# Reshaping a minibinder against a Porphyromonadaceae redoxin

A phenylalanine at the end of a helix marks the binding site on this redoxin from Porphyromonadaceae. Two alanines lie beside it, with charged side chains around them. A 77-residue minibinder covers the patch using its third and fourth helices.

Target sequence: MNRIAVTMKGKPITLIGKTTRKGEEALRFYGMGRQLETISLEDFKNKNVLITSFLSVDIPACAAQLHRLDNIAKSLGKDLMIVAISCDLPYAQERFCEIEGIRNITMLSDYRDIDFGLKYGFLIDELRLLTQGIVIISKERKIKYVEYVPEVTQELSYDKLLAALEFLE

Starting binder: GDDAFERVLRKIRAGDFTLEAHDEAVRVMRDLARAGDKRRLRAVYEAVQDNSDLASSPEEKALVRSLFRVMRELYRQ

Structure prediction before any mutation:
């Protein structure tokens, strides 16, 4: 397996966990919802799922990204679930969504068990935070798109991910 | 068939994201969409998705973005 090289402001960071590849079966994972309930991939039956991994709701660039993805979720309709995952506590995620008016994406916290981060290879060893990226999982639970953002401060590849969403089926 | 479609795939897989290659790919994609050939249109999409990181200059990256936008429009139809 080729290792994924990622930097934060030019400094190399170490991703740990299983690197996710397009074409693989999606691994089951769970996180904690904003009401402290367990939410798993199986809770999105018959939906395509776009997972956005990110560092923290407390980082302005991440907040801006979540707003953009919230608008994309609003525009794309009922067959897609956008799930945003970070290691923030559920309380911080709840406060963020209420203050910022995030209404169309599902927030999950990976803080306790890092179940998503380890299974999908998004955990930053040095920080115990999740790196920036995207995983798109089809209704058939195949991985259709994976992005580990090469420099954490760079934007997601929106043209690539939007094309991947259009070509789901 | 054929020949134009296969040439477009070869150029994409080789990382040829020049304006000339872009314009040929767009013409081929439009022809495929008119013919209702979603299978081949998907093949072009997969090739671009798998090889887009070969685009290195700002110009090449912009042309790759243009390809994605065209593919989205045509596939939706």
């Amino acid at each position: 397996m080729n290792r994924i090289a990622v930097t934060m402001k030019g400094k190399p960071i170490t991703l740990i966990g299983k690197t996710t590849r397009k074409g693989e079966e999606a691994l089951r994972f769970y996180g904690m919802g904003r009401q402290l309930e367990t939410i798993s991939l199986e809770d999105f039956k018959n939906k395509n799922v776009l997972i956005t991994s990110f560092l923290s709701v407390d980082i302005p660039a991440c907040a801006a990204q979540l707003h953009r993805l919230d608008n994309i979720a609003k525009s794309l309709g009922k067959d897609l679930m956008i799930v945003a995952i970070s290691c923030d506590l559920p309380y911080a995620q709840e406060r963020f969504c209420e203050i910022e008016g995030i209404r169309n994406i599902t927030m999950l916290s990976d803080y306790r068990d890092i179940d998503f981060g380890l299974k999908y290879g998004f955990l930053i060893d040095e920080l115990r935070l999740l790196t920036q990226g995207i995983v798109i999982i089809s209704k058939e639970r195949k991985i259709k798109y994976v992005e580990y953002v090469p420099e954490v401060t760079q934007e997601l590849s929106y043209d690539k991910l939007l094309a991947a969403l259009e070509f789901l089926e | 068939g054929d020949d134009a479609f296969e040439r477009v795939l070869r150029k994409i897989r080789a990382g040829d994201f020049t304006l000339e290659a872009h314009d040929e790919a767009v013409r081929v994609m439009r022809d495929l969409a008119r013919a209702g050939d979603k299978r081949r249109l998907r093949a072009v999409y997969e090739a671009v998705q798998d090889n887009s990181d070969l685009a290195s200059s700002p110009e090449e990256k912009a042309l790759v973005r243009s390809l994605f936008r065209v593919m989205r429009e045509l596939y939706r139809q």

All structures and binding outcomes here come from computation, and none has been measured. Each round is compared with the reference, the best design up to that point. Changes are always to the binder.

## Round 1: S66→N + Y75→K

In helix 4, S66 has no steady contact with the target, while Y75 rests against target E166 and F167. What do asparagine and lysine do in their places?

The pair is predicted to strengthen binding and becomes the reference. N66 makes no lasting contact either, K75 keeps both of the tyrosine's partners, and binder L41 now reaches F167. Lysine may suit a spot beside a glutamate, but neither change is tested alone.

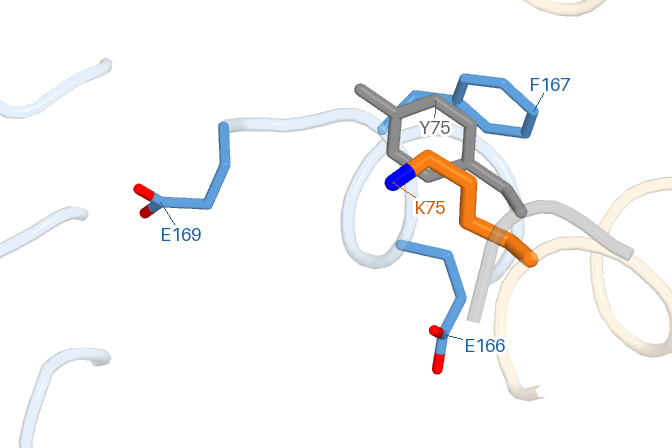
Y75→K beside target E166, F167 and E169, with the old side chain gray, the new one orange and target residues blue. Each close-up shows one of several predicted models, with close polar atoms joined by dashes; some don't hold up in repeat predictions, and the text doesn't count them.

## Round 2: S52→W + R72→M

S52, in helix 3, hydrogen-bonds to target K160. R72, in helix 4, forms a salt bridge with target D159 and lies against L162, A163 and E166. How do two hydrophobic replacements fare?

This variant is expected to be a much weaker binder. W52 and M72 both touch the target, but the hydrogen bond and salt bridge vanish. Binder D53 also loses its bridge to K160, although R42 gains one to target E169. Lost polar contacts may be the cause, and either change could be responsible.

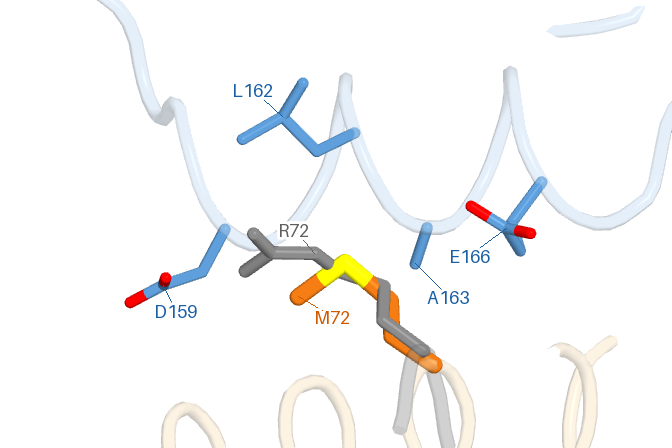
R72→M with target D159, L162, A163 and E166.

## Round 3: Y45→F

Y45, in helix 3, covers target A163, A164 and F167. Does its hydroxyl matter?

Removing it is predicted to be very harmful. The binder can no longer be placed with confidence. The tyrosine shows no hydrogen bond to the target, so its contacts do not explain this sensitivity.

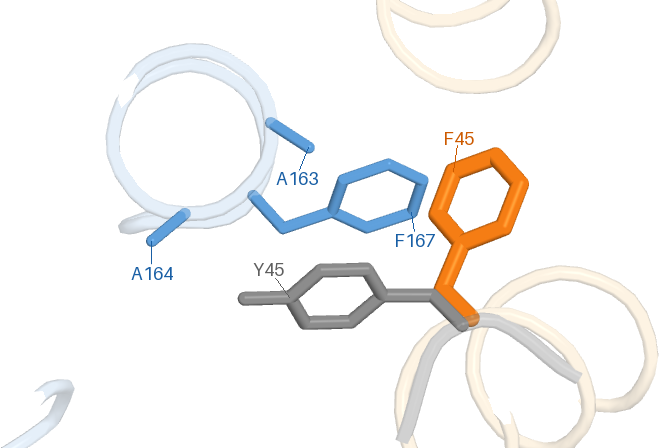
Y45→F laid onto the earlier pose, with target A163, A164 and F167.

## Round 4: R65→I

R65, in helix 4, leans on target D159. Can isoleucine take over?

The calculation strongly disfavors it and finds no reliable binding arrangement. A branched hydrocarbon probably offers too little to a carboxylate, which prefers polar company.

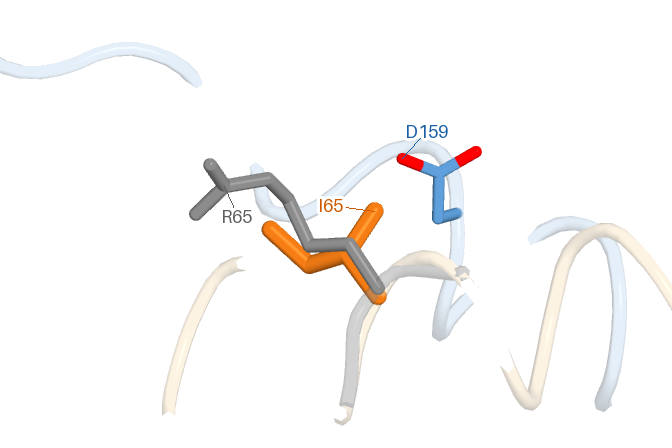
R65→I laid onto the earlier pose, with target D159.

## Round 5: L19→P + Y45→F

L19 sits in helix 2 without steady target contact, and Y45 covers the target's alanines and F167. What happens when proline accompanies the phenylalanine?

Binding is predicted to weaken sharply, and the pose is uncertain. Proline can disrupt a helix, but Y45→F has a similar effect alone, so the proline's share is unknown.

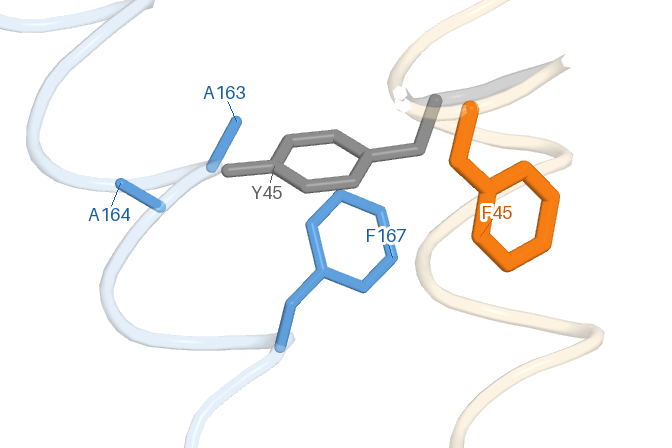
Y45→F with target A163, A164 and F167.

## Round 6: R76→Y

Near the end of helix 4, R76 touches target E166 and forms a salt bridge with it. Will an aromatic ring serve?

Tyrosine is predicted to be strongly deleterious, leaving no dependable model of the complex. The likely reason is the loss of positive charge opposite the glutamate.

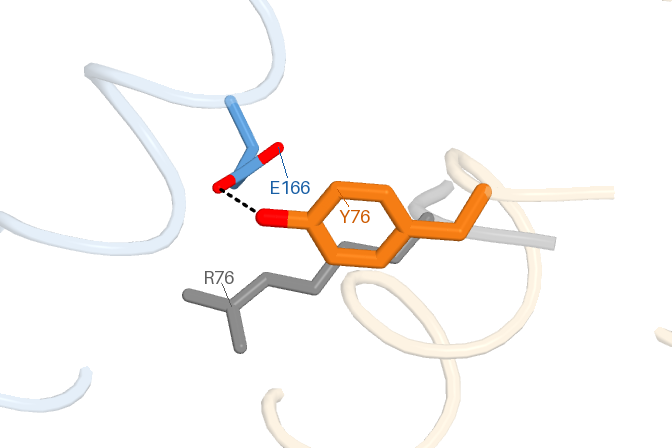
R76→Y with target E166.

## Round 7: R76→E

What if the same arginine, still paired with target E166, has its charge reversed?

The result is expected to bind far more weakly. E76 puts a negative charge close to E166, and a new salt bridge from binder R42 to target E169 does not compensate. Both replacements at 76 suggest a need for positive charge.

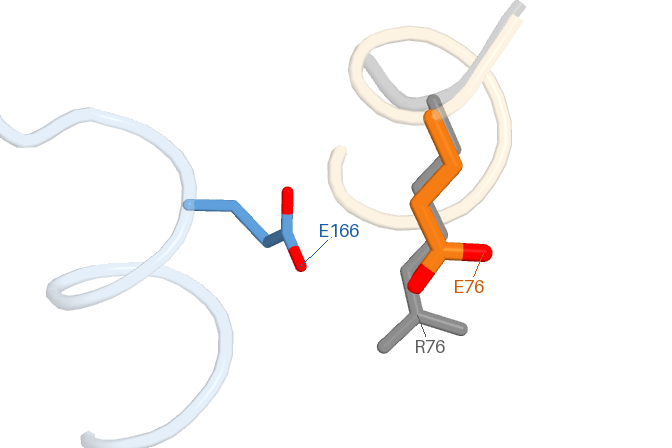
R76→E with target E166.

## Round 8: K75→N

K75 lies along target E166 and F167. How does a shorter, neutral amide compare?

Asparagine is predicted to weaken binding. Yet it touches both residues and adds hydrogen bonds to the side chain and backbone of E166. Lysine's charge or reach may be worth more than those bonds.

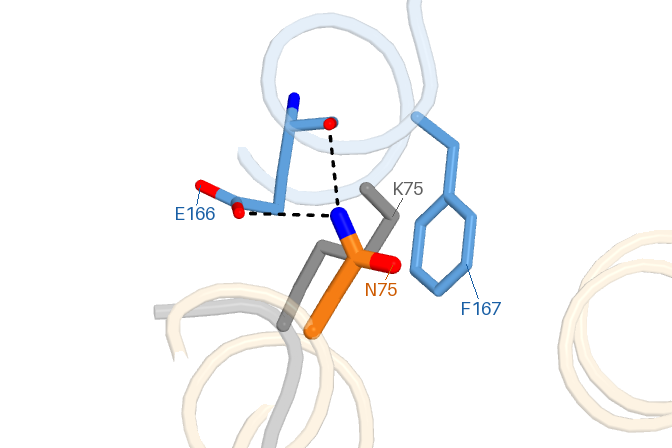
K75→N with target E166 and F167.

## Round 9: R72→W

R72 pairs with target D159 and stretches across L162, A163 and E166. What does tryptophan make of this position?

This design is expected to be a much stronger binder and becomes the reference. W72 touches all four residues and hydrogen-bonds to D159. Binder D53 loses its bridge to K160, and Q49 trades a hydrogen bond to that lysine's backbone for packing against the residue. The indole probably succeeds by combining a broad nonpolar face with a hydrogen-bond donor, which the methionine of round 2 lacks.

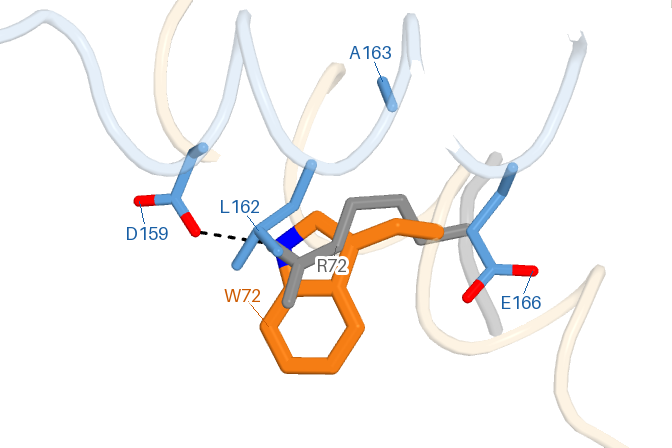
R72→W with target D159, L162, A163 and E166.

## Round 10: Y45→L + F68→K

Y45 covers target A163, A164 and F167, while F68, in helix 4, contacts D159, K160 and A163. Can leucine and lysine stand in for the two rings?

Together they are predicted to be very harmful, and no trustworthy pose emerges. The alanines may lose their cover, and K68 could repel K160, but the two effects cannot be separated.

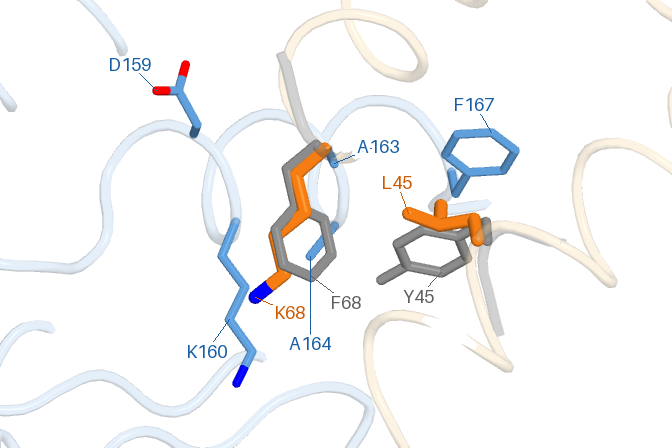
Y45→L + F68→K laid onto the earlier pose, with target D159, K160, A163, A164 and F167.

## Round 11: R69→S

In the reference, R69 of helix 4 rests on target D159 without a salt bridge. Is serine enough?

It is heavily disfavored by the calculation, and the binder's placement becomes unclear. Serine may be too short to reach D159, and it removes a positive charge near that acid.

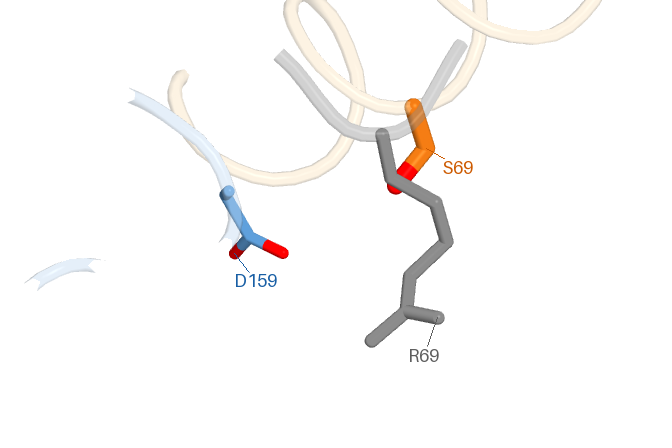
R69→S with target D159.

## Round 12: Q49→L

Q49, in helix 3, nestles against target Y145 and K160. How does nonpolar leucine do here?

The change is predicted to weaken binding greatly, with no convincing docked structure. Packing alone does not account for this, though an amide may be better suited to a pocket lined by lysine.

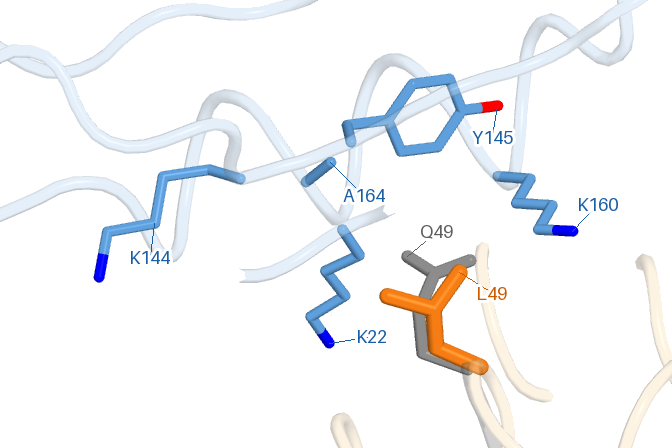
Q49→L laid onto the earlier pose, with target K22, K144, Y145, K160 and A164.

## Round 13: R65→N

R65 now only grazes target D159. What does asparagine do there?

It is predicted to be beneficial, and this design becomes the reference. N65 both packs against D159 and hydrogen-bonds to it. A short polar group seems to meet the carboxylate better than the long arginine, and it supplies a donor that isoleucine cannot.

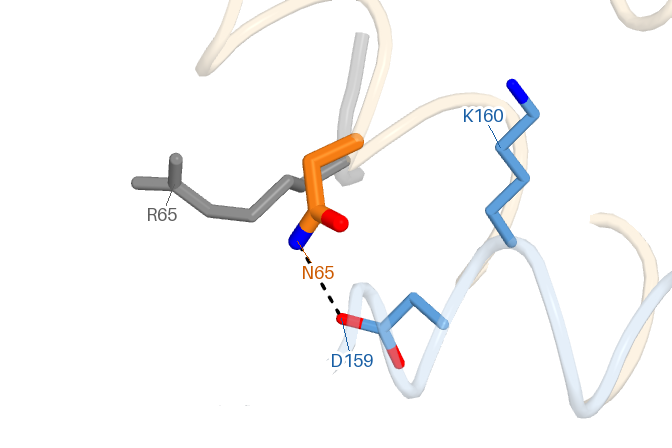
R65→N with target D159 and K160.

## Round 14: Y45→N

Y45 still spans target A163, A164 and F167. Does asparagine work in this setting?

The variant is expected to be a far weaker binder. N45 touches only F167, while binder Q49 regains its hydrogen bond to the K160 backbone. Uncovering the alanines probably contributes, though the phenylalanine result suggests that size is not the whole story.

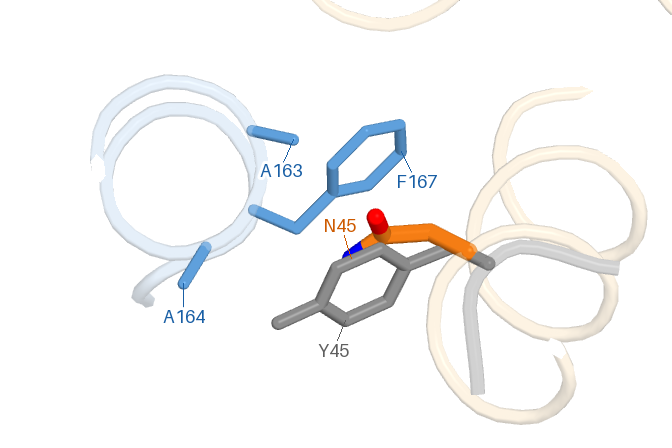
Y45→N with target A163, A164 and F167.

## Round 15: F68→Y

F68 sits against target D159, K160 and A163. What does an added hydroxyl do?

It is predicted to be neutral, so the reference stands. Y68 keeps all three contacts, suggesting that the ring does the work. Binder Q49 shifts from target Y145 and K160 to hydrogen-bond with K22, and R42 stops packing on E169.

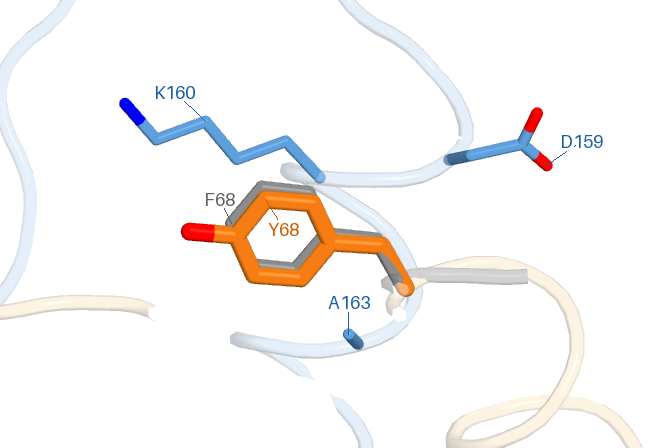
F68→Y with target D159, K160 and A163.

## The resulting design

The best design, from round 13, carries R65→N + S66→N + R72→W + Y75→K. Its interface is modelled with confidence, and it is expected to be a much stronger binder than the start.

Final binder: GDDAFERVLRKIRAGDFTLEAHDEAVRVMRDLARAGDKRRLRAVYEAVQDNSDLASSPEEKALVNNLFRVMWELKRQ

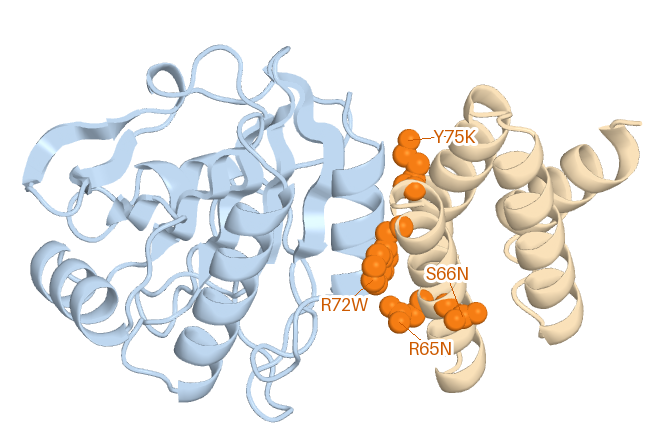
The final complex, with the target pale blue, the binder pale orange and the changed side chains as orange spheres.

## What this target wants

The predictions favor aromatic cover over the target helix: tyrosine specifically at binder position 45 over A163, A164 and F167, phenylalanine or tyrosine at 68, and tryptophan at 72 over L162 and A163.

Around this core, they favor polar partners. Target D159 takes hydrogen bonds from N65 and W72, with R69 alongside. Target E166 suits the positive charges of K75 and R76, and Q49 fits between target Y145 and K160. In the final model, binder E46 and D50 also pair with target K22, L41 and R42 flank F167, and S52 bonds to K160, although none of these is tested alone.

The calculations argue against replacing Y45, putting aliphatic side chains at 49 or 65, shortening R69 to serine, or giving up positive charge at 75 or 76.